# Side-chain replacements in an antibody Fv against spore protein SP21

The target was the bacterial spore protein SP21: MRYRRLTYTYTVTTSLPPWETFARPSVPPTHAWRPDADVFETREAYTVIVDLAGVTEDEVELLLYPNALVVQGARRPPRQEADGVYHVAGIRYGPFRLEVGFASAVVAERVTAHLERGMLRIELPKVGGAR

The starting Fv, with each chain numbered sequentially: VH: EVKLHQSGAELVNPGASVKISCKAPGYNYKKSKIEWVKQRPGHGLEWIGEINLKNGKTNYNEKFKDKATFTADTSSNTAYMQLSSLTSDDSAVYYCAKLPIRYWGQGTTVTVSS VL: DIELTQSPSSMYASLGERVTITCKASQDIIQFLNWFQQKPGKSPKTLIYHASMLMDGVPSRFSGSGSGQDYSLIISSLEFEDMGIYYCLQNAYPPFTFGGGTKLELK

The two are predicted to dock like this:
């Protein structure tokens, strides 16, 4: 089985060394899990797609900064019988946090987000991207 | 900023019913759950249950299933809790809270006369 | 039902002191643990959610940590305005349940 793991510490790697410039202690608690995500960029915008299967809209928070996006929330485990036993417990539950840094600033008031079928799609227009 | 505003204090007779309101700001209220909490000195804090404003689903603490009834009016962004068949044990401060128990209302004091 | 055991039930502390309040759950609550403060005659104010996430407007001297069954609230340097009663609350599994509270008083 092959893993495809996207690192959410992966930011835009243009000529900027954002990790050295933006290096901070791990701000997320050590116990928050990191959802898988894709970051796609055009001249006009960023698109961030986050795998949040099993997460409801009321459990998702978006924190938007000029050059960064934070996606945080929680995934609740299903109800289980008290006398049951797990044979495998591989799904990550509880609080999650994803941080994405951008080289170009975004227009916060034009950001849109939709959660559908467990995939959160966020569109972030760039400052000066559309005339 | 989310601010929950609850209806005012109630003084009621035993056996009566009371209906407490909890009004939320208009944004995102349809995607929220409203939690109801009872606080009485000497008995701590107790979760009464919740109502999901998006779909109207309720979830009651079994202890309060025959005491409390939750409703909502989406046109006014208001959740309601009705307490029935009041006794002195129902005298308490009742709070609503939102997302998930992060923003609290100011509380509604219910006093059941002896 | 999940029992939350807070320790201590009350304490005295001096201004500037580091204060630690603990909350132990009877089973794993996977970081669905909240901390709130209540002052006399006032409604609760949530400080921490999801075990360690600080609410907006809460001073950075407050922090939360823990996983599984064991959680802590820490005040790095106590200030006069921090007096009151502190509660933990689990919202992992209904019925949601509260700790018994910790009364924090100035020494």
């Amino acid at each position: 089985m092959r893993y495809r793991r996207l690192t959410y510490t992966y930011t835009v790697t243009t000529s900027l060394p954002p990790w050295e410039t933006f290096a901070r202690p791990s701000v997320p608690p050590t116990h928050a899990w990191r959802p898988d995500a894709d970051v796609f960029e055009t001249r006009e915008a960023y698109t961030v797609i986050v795998d949040l299967a099993g997460v409801t809209e009321d459990e998702v928070e978006l924190l938007l900064y000029p050059n960064a996006l934070v996606v945080q929330g929680a995934r609740r485990p299903p109800r289980q019988e008290a006398d049951g036993v797990y044979h495998v417990a591989g799904i990550r539950y509880g609080p999650f946090r994803l941080e994405v840094g951008f080289a170009s600033a975004v227009v916060a008031e034009r950001v849109t987000a939709h959660l559908e079928r467990g995939m959160l799609r966020i569109e972030l227009p760039k400052v000066g991207g559309a005339r | 900023e989310v601010k929950l505003h609850q209806s005012g204090a109630e003084l009621v007779n035993p056996g009566a019913s009371v209906k407490i309101s909890c009004k939320a700001p208009g944004y995102n209220y349809k995607k929220s759950k409203i939690e109801w909490v009872k606080q009485r000195p000497g008995h701590g804090l107790e979760w009464i249950g919740e109502i999901n404003l998006k779909n109207g689903k309720t979830n009651y603490n079994e202890k309060f299933k025959d005491k409390a009834t939750f409703t909502a009016d989406t046109s006014s962004n208001t959740a309601y809790m009705q307490l029935s068949s009041l006794t002195s044990d129902d005298s308490a401060v009742y709070y609503c809270a939102k997302l998930p128990i992060r923003y609290w209302g100011q509380g509604t004091t219910v006093t059941v006369s002896s | 039902d999940i029992e939350l055991t807070q320790s201590p039930s009350s304490m005295y502390a001096s201004l500037g002191e580091r204060v630690t309040i603990t909350c132990k759950a009877s089973q794993d609550i996977i970081q669905f643990l909240n901390w709130f403060q209540q002052k006399p005659g006032k409604s609760p104010k949530t400080l921490i959610y999801h075990a360690s996430m600080l609410m907006d407007g809460v001073p950075s001297r407050f922090s939360g940590s823990g996983s599984g069954q064991d959680y802590s609230l820490i005040i790095s340097s106590l200030e006069f305005e921090d007096m009151g009663i502190y509660y933990c609350l689990q919202n992992a599994y209904p019925p949601f349940t509260f700790g018994g509270g910790t009364k924090l008083e100035l020494k």

All structures and binding outcomes here were computed, not measured.

## VH L99Y and VL N91H

Taken together, VH L99Y and VL N91H were predicted to bind more tightly than the starting design. In CDR-H3, VH L99 had only grazed target D58, whereas the tyrosine hydrogen-bonded to target E59 and R76. In CDR-L3, VL H91 kept the backbone hydrogen bond to R76 and added a second bond to it. Either polar addition could have helped, and both were carried forward.

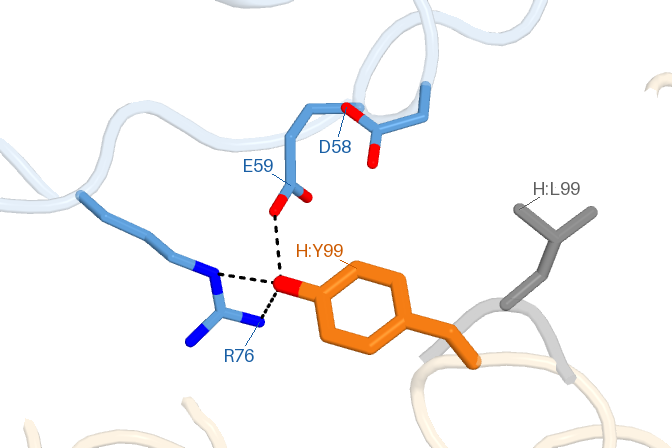
VH L99Y near target D58, E59 and R76, with the old side chain gray, the new one orange and target residues blue. The close-ups each come from a single predicted structure, whose polar contacts are dashed; a bond that most other predictions lack is treated as absent in the text.

## VL F32Q and VL M53A

The VL F32Q, M53A mutant was expected to bind less avidly than the best design so far. VL F32, in CDR-L1, had lain against target A74, R76 and G94; glutamine reached only A74. VL A53, in CDR-L2, still touched target P29. The pose shifted and two newly acquired hydrogen bonds disappeared, suggesting that the ring had helped seat the Fv.

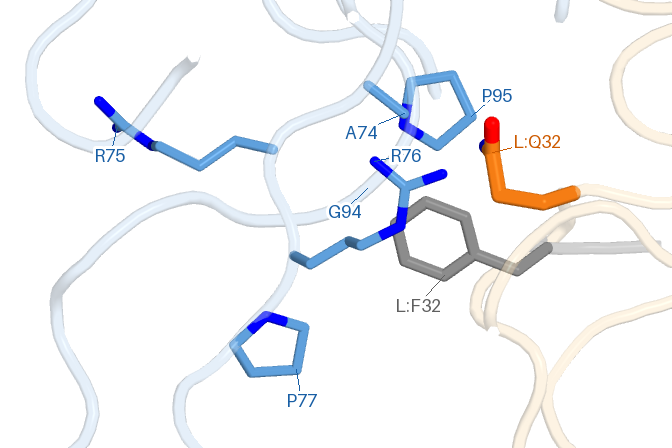
VL F32Q beside target A74 to P77, G94 and P95.

## VH K30W and VH K33W

With VH K30W and K33W, the modelled interface bound less well. These CDR-H1 lysines had offered little beyond VH K30 brushing target E57, and neither tryptophan found a steady partner. The pose moved, but the contacts did not explain the loss.

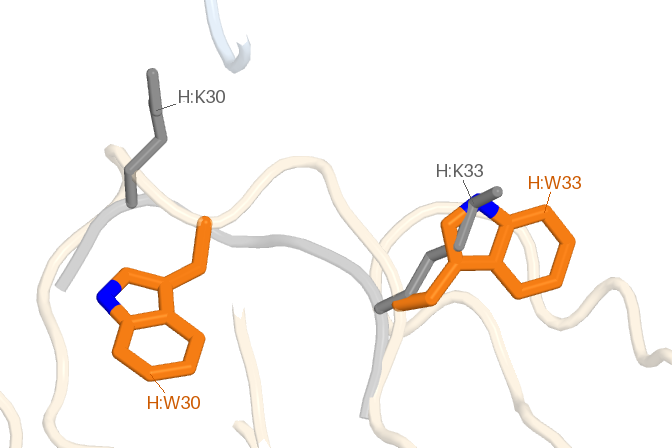
VH K30W and K33W, with the old binder laid onto the new pose and no target residue close enough to draw.

## VL S52L and VL Y93W

Predicted binding for VL S52L with Y93W was about equal to that of the best design so far. VL S52 had skimmed target P29, and leucine rested on T30. In CDR-L3, VL W93 kept the tyrosine's contact with target P77 and extended to R79. The extra contact brought no clear benefit, and neither replacement was kept.

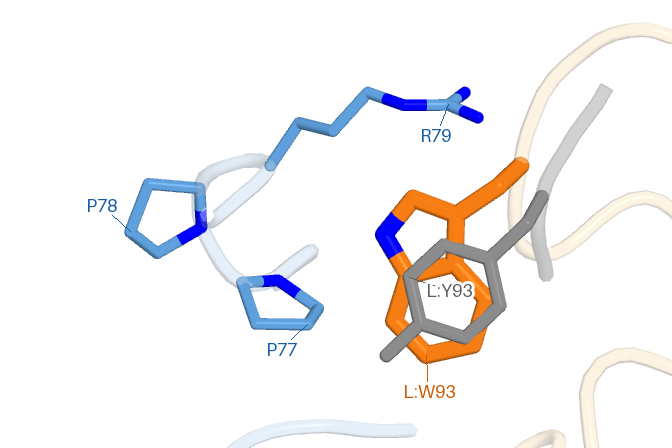
VL Y93W beside target P77, P78 and R79.

## VL F32V and VL L54Y

VL F32V and L54Y produced essentially unaltered binding in the prediction. Valine held target A74 and exchanged R76 and G94 for P95, while VL Y54 reached target P28 from a previously idle CDR-L2 position. The ring was therefore not indispensable, although new contacts in the shifted pose may have covered its loss.

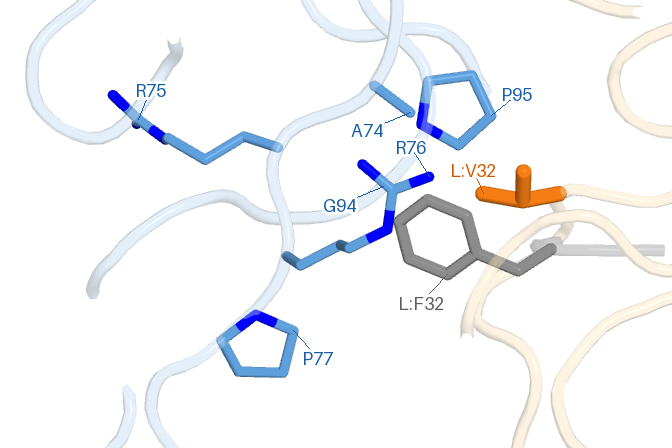
VL F32V among target A74 to P77, G94 and P95.

## VH R102S and VL F32H

As a pair, VH R102S and VL F32H were predicted to bind far less tightly than the best design so far. Serine gave up the CDR-H3 salt bridge to target E61. Histidine retained target A74 and G94 but lost R76, as did one hydrogen bond from VL H91. Weakening two anchors at once may explain the size of the drop.

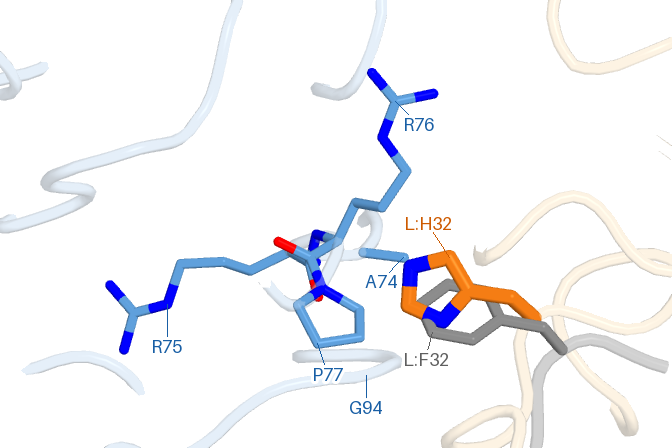
VL F32H beside target A74 to P77 and G94.

## VH Y99K and VL S52G

The VH Y99K, VL S52G mutant was expected to bind much as the best design so far did. Lysine traded the tyrosine's hydrogen bonds to target E59 and R76 for a salt bridge to E61, plausibly an even exchange. Glycine removed only a glancing contact with target P29. The earlier residues stayed.

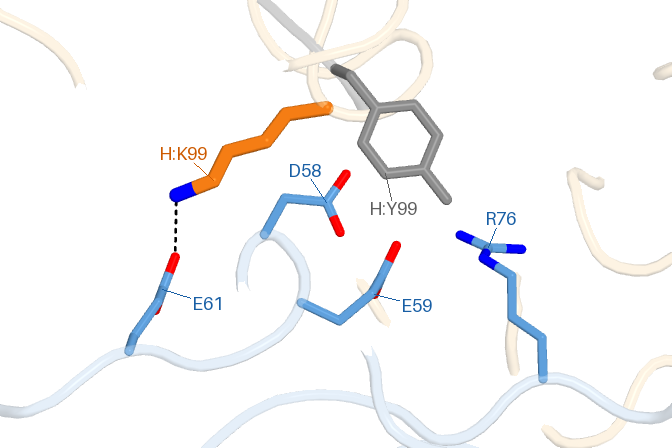
VH Y99K near target D58, E59, E61 and R76.

## VL F32W and VL H50I

For VL F32W with H50I, the computed interface bound worse. Tryptophan added target R75 and P77 to the phenylalanine's contacts, and isoleucine in CDR-L2 added A74 to the histidine's contact with P95. However, the pose shifted and framework residue VL Y49 lost its hydrogen bond to target Q72. The added bulk may have displaced useful neighbours.

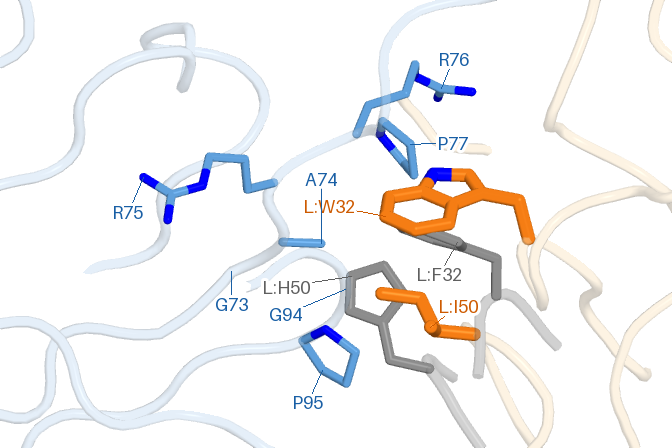
VL F32W and H50I against target G73 to P77, G94 and P95.

## VL F32Q and VL M53Y

Predicted binding for VL F32Q with M53Y fell far below that of the best design so far. The old side chains had covered target A74, R76, G94 and P29, but the new complex was too uncertain for contacts to be read. Both designs containing VL F32Q had fared poorly, though the tyrosine could also have contributed.

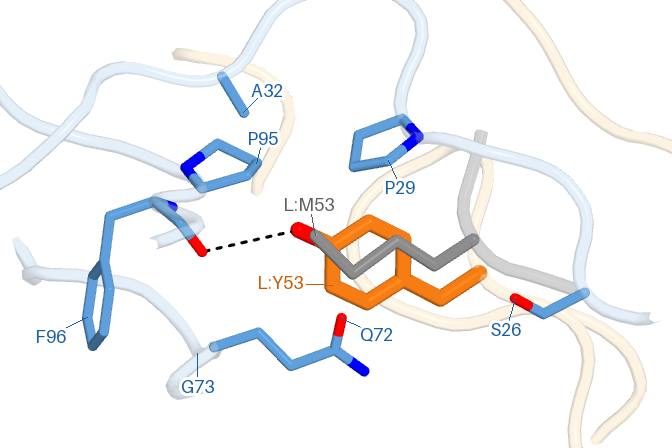
VL M53Y near target S26, P29, A32, Q72, G73, P95 and F96.

## VH R102A and VL S52W

VH R102A and VL S52W left predicted binding about where it was. Alanine abandoned the salt bridge to target E61, while tryptophan, replacing a marginal serine, hydrogen-bonded to target T30 and lay against T30 and A32. That gain may have offset the loss, or the bridge may have mattered little. Neither replacement was retained.

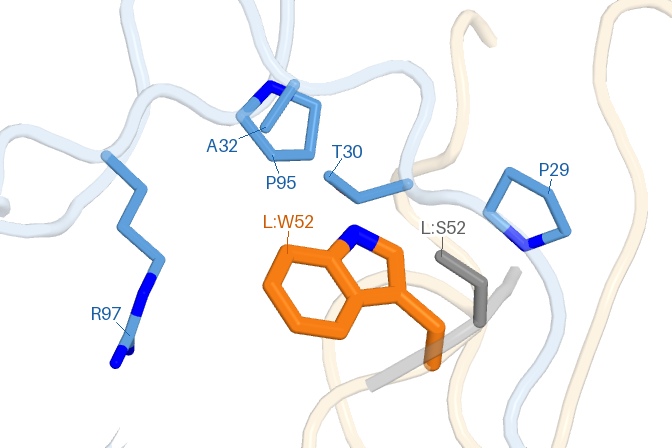
VL S52W near target P29, T30, A32, P95 and R97.

## VH K54P and VL L54W

Together, VH K54P and VL L54W were predicted to bind about as tightly as the best design so far. Neither position had held a steady contact. The CDR-H2 proline made none either, and the tryptophan's new contact with target R24 apparently counted for little.

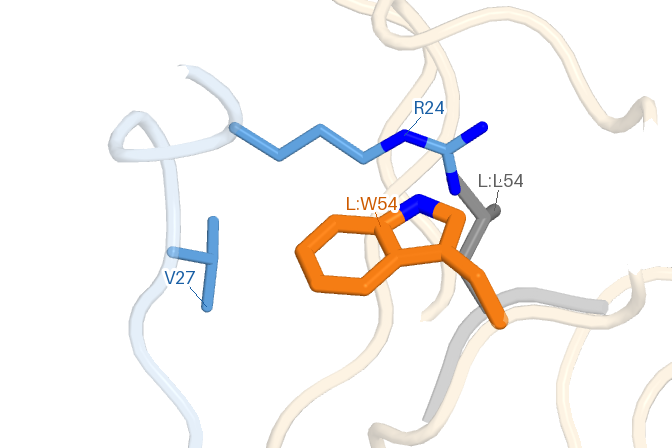
VL L54W near target R24 and V27, with the old binder laid onto the new pose.

## VH P100F and VL M53F

The VH P100F, VL M53F mutant was expected to bind more avidly than the best design so far. VH P100 had scarcely reached target R76; phenylalanine packed against both E59 and R76. VL F53 extended the methionine's contact with target P29 to A32, Q72, P95 and R97. These broad ring contacts probably outweighed the loss of VH Y99's hydrogen bonds, and both replacements were carried forward.

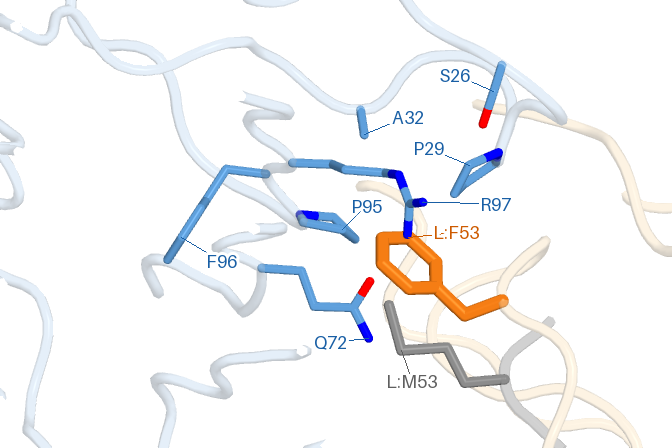
VL M53F among target S26, P29, A32, Q72, P95, F96 and R97.

## VH R102S and VL F53H

For VH R102S with VL F53H, the modelled interface bound far worse. The replacements removed the arginine that paired with target E61 and put a smaller, more polar ring where phenylalanine had spanned target P29 and P95. No reliable pose emerged, so their effects could not be separated.

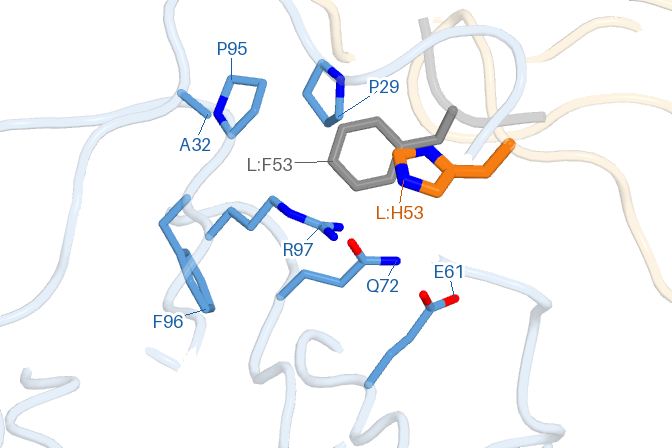
VL F53H near target P29, A32, E61, Q72 and P95 to R97.

## VH Y29F and VL F32R

Predicted binding for VH Y29F with VL F32R was far poorer than that of the best design so far. VH Y29, in CDR-H1, had only skirted target E57 and D58, making the arginine the likelier culprit: it replaced a ring lying on target R76 with a like charge. The pose was too uncertain to confirm this.

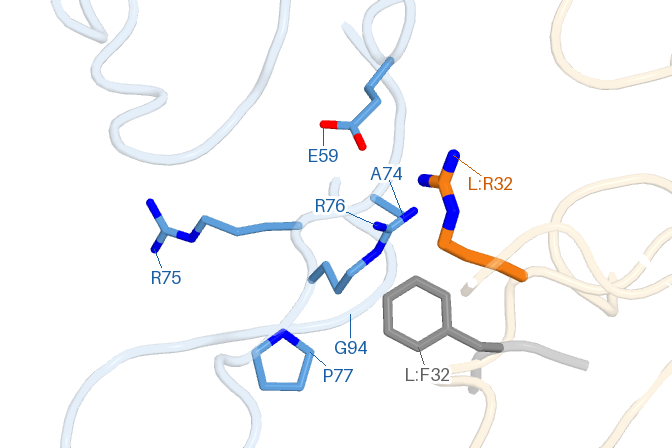
VL F32R near target E59, A74 to P77 and G94.

## VH Y27W and VL F53E

VH Y27W and VL F53E produced weaker predicted binding. Neither aromatic residue at VH 27, in CDR-H1, made steady contact. Glutamate kept only target P29 from the phenylalanine's patch and formed no salt bridge with nearby R97, suggesting that this site valued nonpolar coverage over charge.

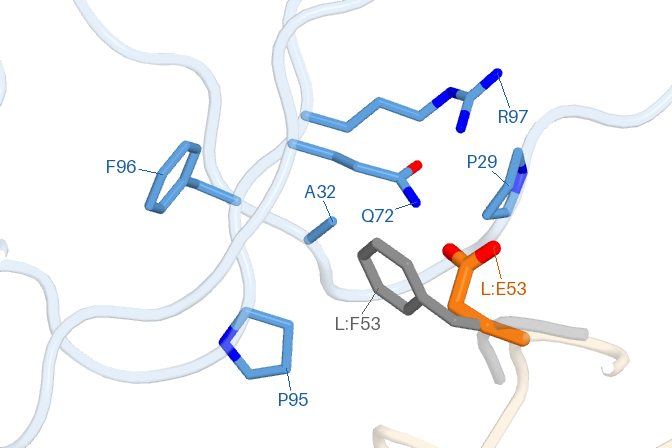
VL F53E near target P29, A32, Q72 and P95 to R97.

## VL Q31G and VL A92L

Taken together, VL Q31G and A92L were predicted to bind more tightly than the best design so far, and both were kept. Glycine in CDR-L1 surrendered a hydrogen bond to the backbone of target H31 and most of the packing on P95. In CDR-L3, leucine packed on target P77, where alanine had only grazed R76. The Fv resettled, bringing VH Y99 onto target R2, though also placing VH R102 near that like charge. Better packing, freedom to resettle or both may have helped.

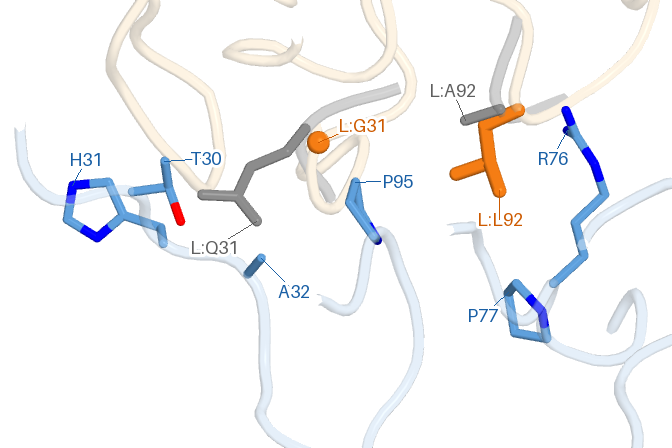
VL Q31G and A92L near target T30 to A32, R76, P77 and P95.

## The final design

The best design overall carried VH L99Y and P100F with VL Q31G, M53F, N91H and A92L. It had a confidently modelled interface and was predicted to bind far better than the start.

Its sequence: VH: EVKLHQSGAELVNPGASVKISCKAPGYNYKKSKIEWVKQRPGHGLEWIGEINLKNGKTNYNEKFKDKATFTADTSSNTAYMQLSSLTSDDSAVYYCAKYFIRYWGQGTTVTVSS VL: DIELTQSPSSMYASLGERVTITCKASQDIIGFLNWFQQKPGKSPKTLIYHASFLMDGVPSRFSGSGSGQDYSLIISSLEFEDMGIYYCLQHLYPPFTFGGGTKLELK

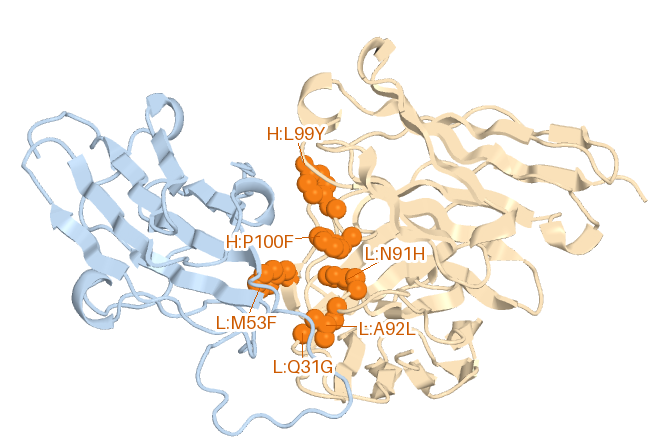
The final complex, with the target pale blue, the binder pale orange and side chains differing from the start as orange spheres.

## What SP21 wants from a binder

The predictions favored nonpolar coverage of two neighbouring target patches. Around A74, R76, P77 and G94, that meant phenylalanine at VL 32 and VH 100 and leucine at VL 92, with VL H91 hydrogen-bonding to R76. Around A32, Q72, P95 and R97, it meant phenylalanine at VL 53, with VL H50 alongside. Polar support came from VL Y49 bonding to target R4, E61 and Q72, and VH R102 pairing with E61, while VH Y99 and Y103 covered target R2.

The predictions argued against polar or charged replacements for the phenylalanines at VL 32 and 53, and against enlarging VL 32 and changing VL 50 together. Designs lacking VH R102 held level only when VL W52 added contacts, and bulk at the periphery gave no clear gain. Because every design changed two residues, these single-position preferences remain inferences.